# Fitting a helical minibinder to a Brevibacillus minor capsid protein

A phenylalanine in a loop sits at the center of this site on the minor capsid protein of Brevibacillus, with more aromatic rings to either side and acidic residues nearby. A 93-residue minibinder approaches it mainly through its second and third helices. Every structure and binding outcome here comes from computation, with no experimental measurement.

Target sequence: MNFKDYVAQDTRLVFFNPDEFGEIHHVGGRDICIVIDHEELTRRKANTTNPDDGIHDAEILFYAKREDFAGRPAIDGFLTMDGKQYRVTSVQEDAFSYTIALAATRS

Starting binder: QRERIVRALRRLVELLIRRAMGFAVSDEELREAYRDVFRELRRFRAGGGAREARAFFRLFRRLARAVLENEEDDPEEFIRRLREIARRFERLR

That central residue is the target's Phe15, initially contacted by the binder's Phe38, Phe57, Arg61 and Ala64. Each step changes two binder residues and is compared with the reference, the best design so far.

## Leu16Tyr and Ala64Asp

With tyrosine in place of Leu16 and aspartate in place of Ala64, predicted affinity falls. The original residues rest against the target's Phe3 and Phe15, respectively, whereas the variant has no reliable pose. Burying a carboxylate beside a ring may be costly, though the bulkier tyrosine could also contribute.

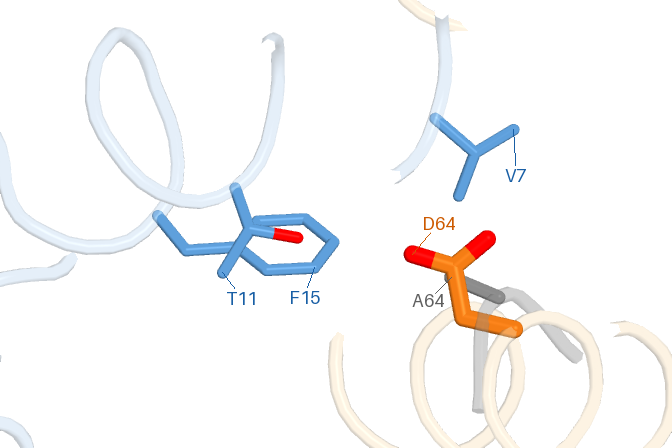
Aspartate in place of Ala64, overlaid on the earlier pose near target Val7, Thr11 and Phe15, with the old side chain gray, the new orange and the target's residues blue. Throughout, dashed lines are the polar contacts of just the one model drawn; a bond that most other predictions lack is treated as absent in the text.

## Arg45Ile and Leu68Phe

Isoleucine in place of Arg45 and phenylalanine in place of Leu68 lower predicted affinity. Arg45 forms a salt bridge with the target's Glu20 and hydrogen bonds to the loop backbone, which isoleucine's side chain cannot do. Leu68 lies against target Val7 and Ala8. The variant's placement is too uncertain to show new contacts.

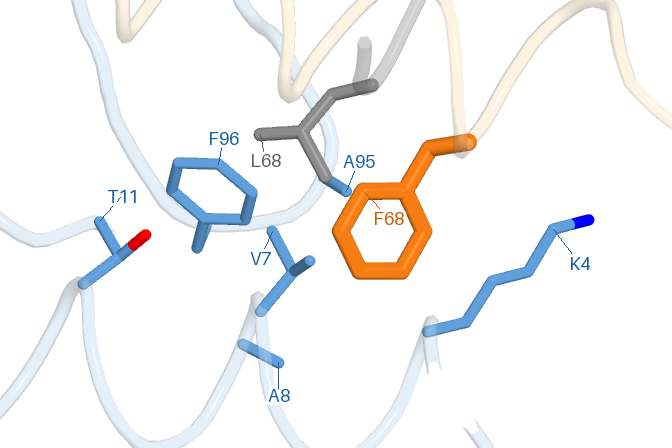
Phenylalanine in place of Leu68, near target Lys4, Val7, Ala8 and Ala95.

## Arg31Tyr and Val67Leu

Predicted affinity falls with tyrosine in place of Arg31 and leucine in place of Val67. The original residues meet Tyr6 and Phe3 on the target's first helix. A rigid ring or a longer branch might fit poorly here, but no dependable pose emerges. The starting design remains the reference.

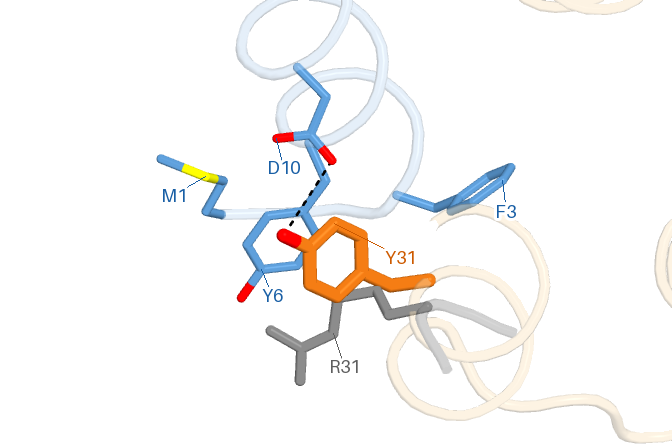
Tyrosine in place of Arg31, near target Phe3, Tyr6 and Asp10.

## Arg61Ile and Phe89Ala

With isoleucine in place of Arg61 and alanine in place of Phe89, predicted affinity rises, and both changes are kept. Position 61, in the third helix, gives up a salt bridge to the target's Asp37 and a hydrogen bond to Tyr63, but adds Val35 to its packing against Phe15 and Tyr63. This patch plausibly prefers hydrocarbon to a partly buried charge. Position 89 has no persistent target contact, though an indirect effect is possible.

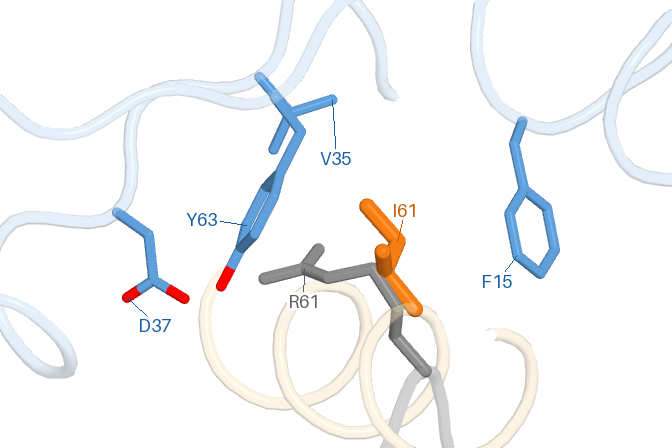
Isoleucine in place of Arg61, among target Phe15, Val35, Asp37 and Tyr63.

## Tyr34Asp and Phe60Leu

Aspartate in place of Tyr34 and leucine in place of Phe60 leave predicted affinity about level, so the reference stands. Leucine preserves the contact with target Phe15. Aspartate retains only target Phe3 from tyrosine's broad footprint and replaces a hydrogen bond to Asp10 with a nearby like charge. The contacts do not explain why this costs so little.

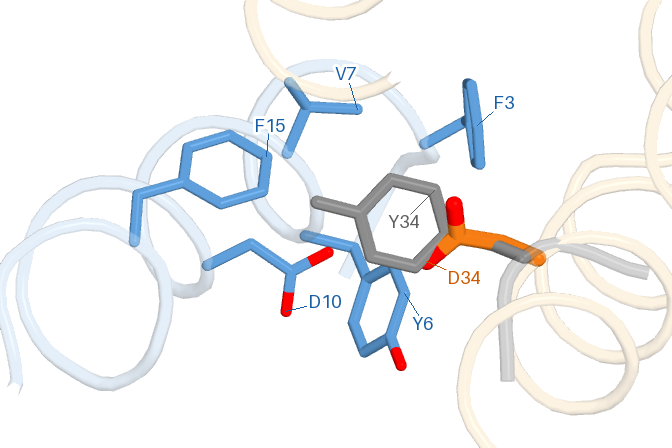
Aspartate in place of Tyr34, near target Phe3, Tyr6, Val7, Asp10 and Phe15.

## Arg54Gln and Arg58Ala

Predicted affinity rises sharply with glutamine in place of Arg54 and alanine in place of Arg58, giving a new reference. Salt bridges to the target's Glu23 and Asp37 disappear; glutamine only grazes the surface, and alanine rests against Asp37. Meanwhile, binder Phe38 and Arg42 reach target Phe21, and Ile61 reaches Phe96. Removing two long, charged side chains may let the helices settle against these rings.

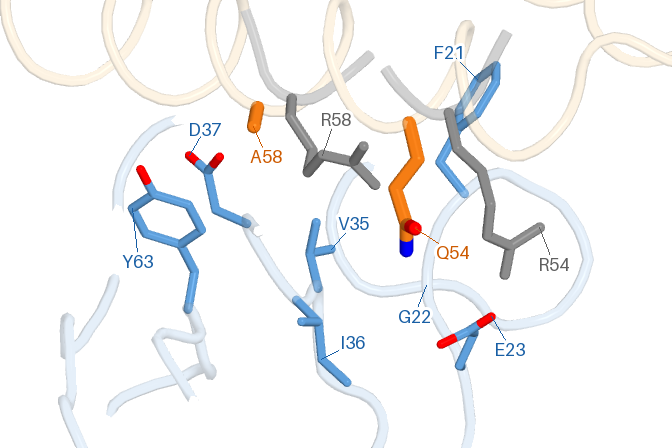
Alanine in place of Arg58 and glutamine in place of Arg54, near target Phe21, Glu23, Ile36 and Asp37.

## Arg31Ile and Arg62Lys

Isoleucine in place of Arg31 and lysine in place of Arg62 raise predicted affinity, and both carry forward. Isoleucine loses a hydrogen bond to the backbone of target Met1 but packs against Phe3 as well as Tyr6. Lysine keeps the links to target Glu40 and Tyr63, adds a salt bridge to Asp37, and no longer sits close to Arg43 and Arg44. Better packing and less repulsion could both help.

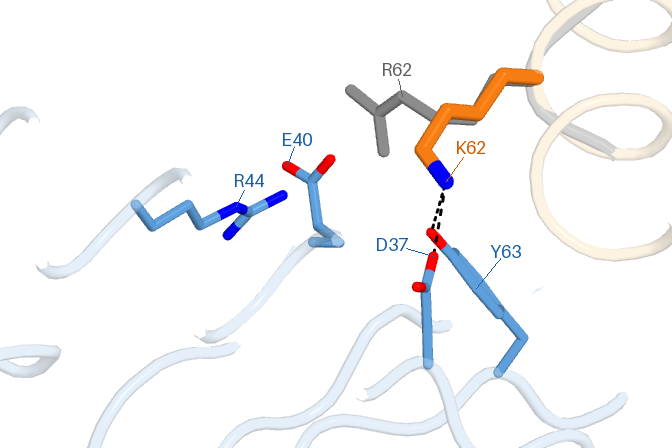
Lysine in place of Arg62, near target Asp37, Glu40, Arg44 and Tyr63.

## Ile61Met and Arg65Ala

With methionine in place of Ile61 and alanine in place of Arg65, predicted affinity rises, and this design becomes the reference. Methionine touches the same target residues, Phe15, Val35, Tyr63 and Phe96, and its flexible chain may fit them more closely. Alanine stays against target Asp94 without arginine's salt bridge or its hydrogen bond to Thr99. Binder Lys62 also loses its bridge to Asp37, so ion pairs seem a poor guide here.

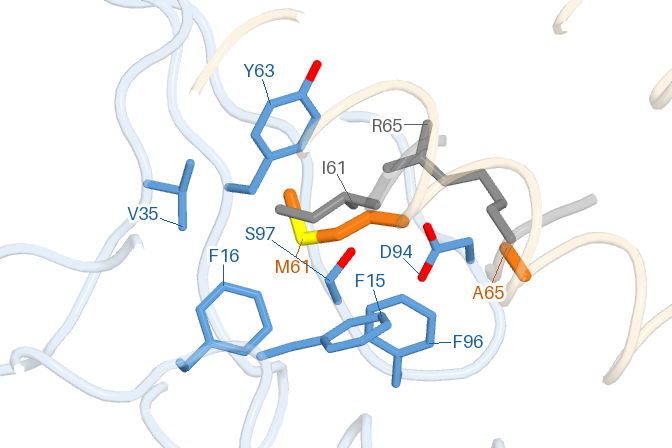
Methionine in place of Ile61 and alanine in place of Arg65, near target Phe15, Val35, Tyr63, Asp94 and Phe96.

## Leu16Met and Leu68Phe

Methionine in place of Leu16 and phenylalanine in place of Leu68 bring a steep fall in predicted affinity. Both keep their target neighbors: Phe3 for position 16, and Lys4, Val7, Ala8 and Ala95 for position 68. However, binder Asp27 and Val67 lose contact with Phe3, suggesting that the new shapes disturb the fit along the target's first helix.

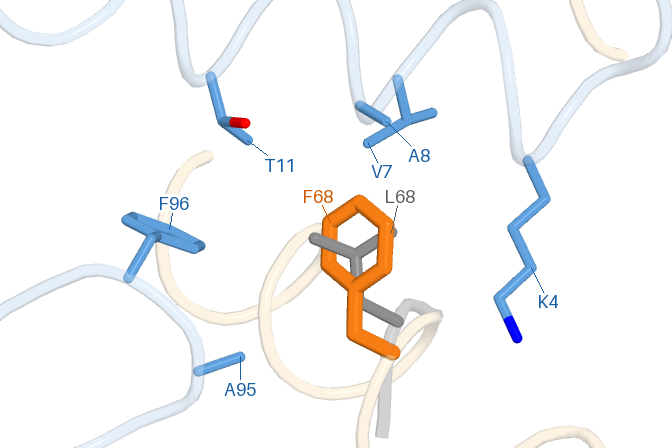
Phenylalanine in place of Leu68, beside target Lys4, Val7, Ala8 and Ala95.

## Arg45Val and Ala64Gln

Predicted affinity falls sharply with valine in place of Arg45 and glutamine in place of Ala64. No trustworthy pose remains. Valine cannot reproduce arginine's hydrogen bond to the backbone of target Glu20, and glutamine may be too large and polar for alanine's spot against target Phe15 and Phe96.

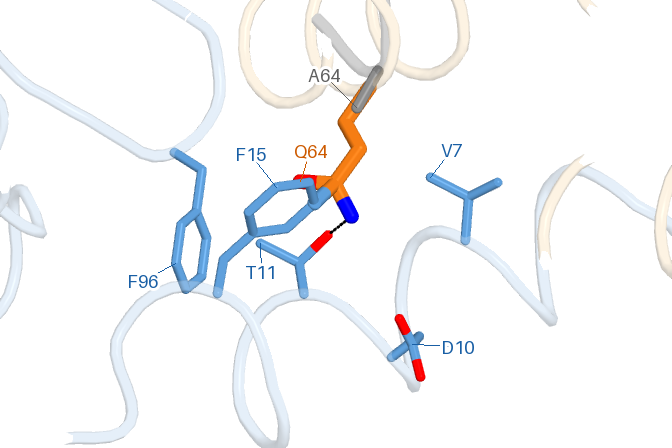
Glutamine in place of Ala64, near target Val7, Thr11, Phe15 and Phe96.

## Ala53Glu and Glu69Gln

With glutamate in place of Ala53 and glutamine in place of Glu69, predicted affinity drops far below the reference. Position 53 now puts a charge against target Phe21, and binder Arg42 loses that ring. Glutamine removes a like charge near target Asp94, but loses the hydrogen bond to Ala95's backbone and most of the local packing. These losses apparently outweigh any electrostatic relief.

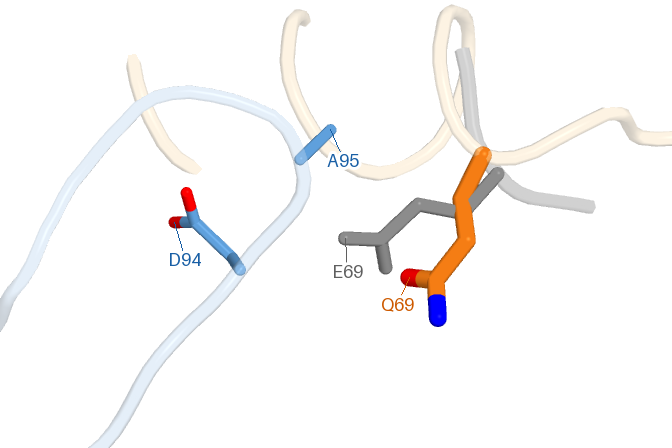
Glutamine in place of Glu69, beside target Asp94 and Ala95.

## Phe57Ala and Leu92Trp

Alanine in place of Phe57 and tryptophan in place of Leu92 greatly reduce predicted affinity. Phe57 spans the target's Phe15, Phe21 and Val35; alanine misses Val35 and probably leaves a gap. Binder Met61 also loses Val35, and Ala64 loses Phe15. In the fourth helix, tryptophan only brushes target Glu39, against which leucine packs.

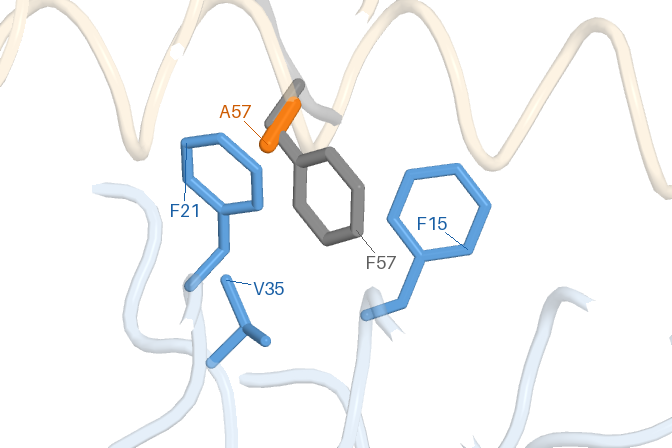
Alanine in place of Phe57, facing target Phe15, Phe21 and Val35.

## Arg45Phe and Phe57Lys

A large fall in predicted affinity follows phenylalanine in place of Arg45 and lysine in place of Phe57. The new ring touches target Phe21 but loses Glu20. Lysine reaches all three of Phe57's partners and hydrogen bonds to Phe21's backbone, yet a slender, charged chain is probably a poor substitute for a ring in this nonpolar patch.

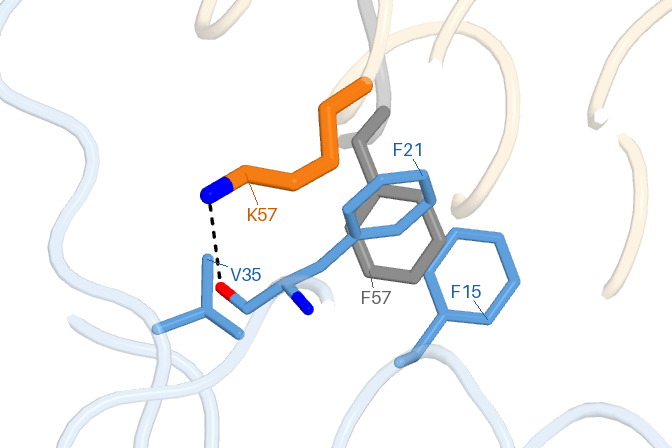
Lysine in place of Phe57, facing target Phe15, Phe21 and Val35.

## Ile31Thr and Leu68Asp

With threonine in place of Ile31 and aspartate in place of Leu68, predicted affinity falls steeply. Threonine keeps target Tyr6 but loses Phe3. Aspartate abandons all of leucine's partners and touches only target Phe96. Both changes strip hydrocarbon from contacts with the target's first helix, a likely cause.

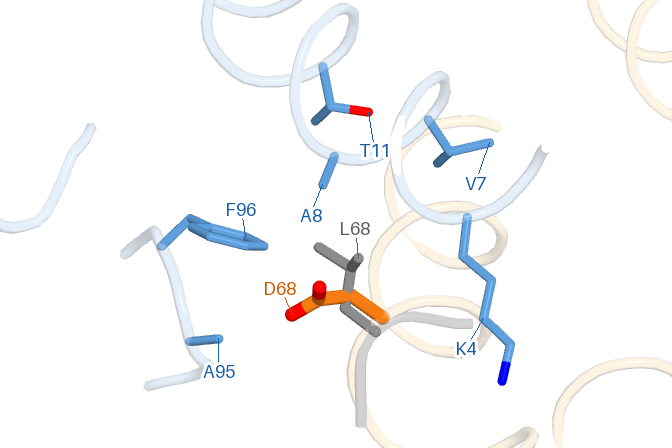
Aspartate in place of Leu68, near target Val7, Ala8, Ala95 and Phe96.

## Phe60Asn and Ala65Val

Asparagine in place of Phe60 and valine in place of Ala65 lower predicted affinity substantially. Asparagine scarcely reaches target Phe15, which both phenylalanine and the earlier leucine cover. Valine adds target Phe96 to its Asp94 contact, but binder Phe38 and Ala53 lose Phe21. Lost nonpolar cover or crowding could be responsible.

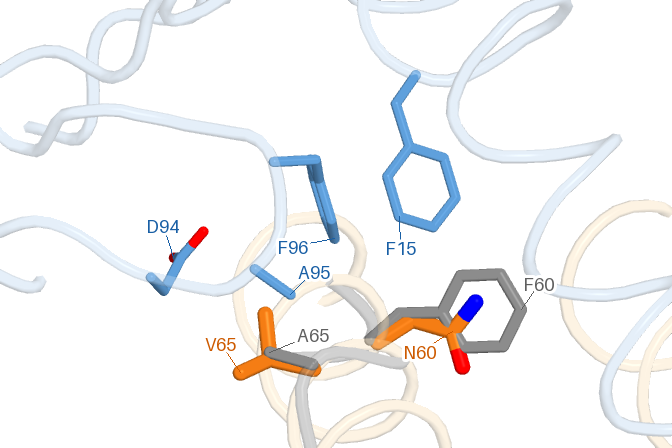
Valine in place of Ala65 and asparagine in place of Phe60, near target Phe15, Asp94 and Phe96.

## Glu14Asp and Arg35Glu

Predicted affinity holds roughly steady with aspartate in place of Glu14 and glutamate in place of Arg35, and neither is kept. Position 14 has no lasting target contact. Glutamate preserves arginine's packing and hydrogen bond with target Tyr6, and the like charge it brings near Asp10 seems tolerated.

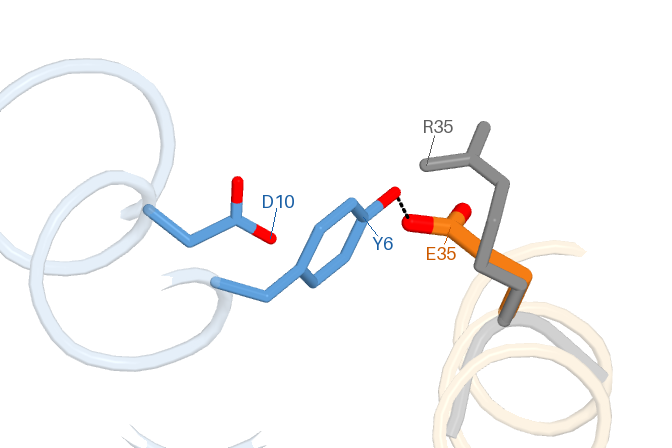
Glutamate in place of Arg35, beside target Tyr6 and Asp10.

## What the target wants from a binder

The best design carries Ile31, Gln54, Ala58, Met61, Lys62, Ala65 and Ala89. Its modelled interface is confident, and its predicted affinity is far above the starting design's.

Final binder: QRERIVRALRRLVELLIRRAMGFAVSDEELIEAYRDVFRELRRFRAGGGAREAQAFFALFMKLAAAVLENEEDDPEEFIRRLREIARRAERLR

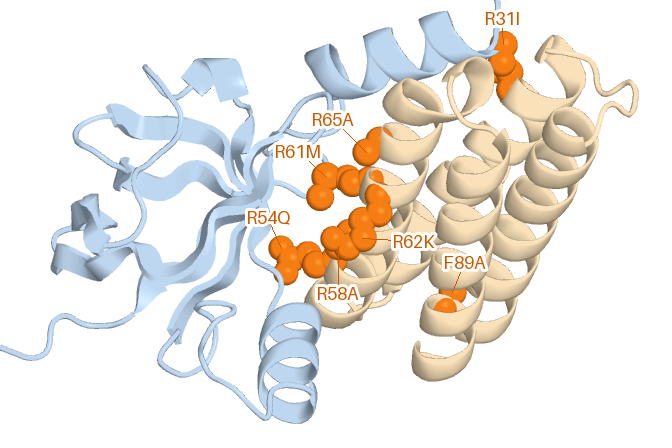
The final complex, with the target pale blue, the binder pale orange and the side chains that differ from the start as orange spheres.

Because the changes come in pairs, individual preferences remain inferences. The predictions favor nonpolar cover over the target's Phe15, Phe21, Val35 and Phe96: a ring at binder position 57, phenylalanine or leucine at 60, methionine at 61, and alanine at 53 and 64. Along the target's first helix, they favor aliphatic side chains, namely Leu16, Ile31, Val67 and Leu68.

At the edges, the predictions favor keeping binder Arg45 and Glu69, which hydrogen bond to the target's backbone, with lysine at 62, glutamine at 54 and alanine at 58 and 65. Binder positions 34 and 35 appear more forgiving. The features to avoid are charged or polar groups in the hydrophobic center, extra bulk at 64 or 68, and arginines retained only because an acidic residue lies nearby.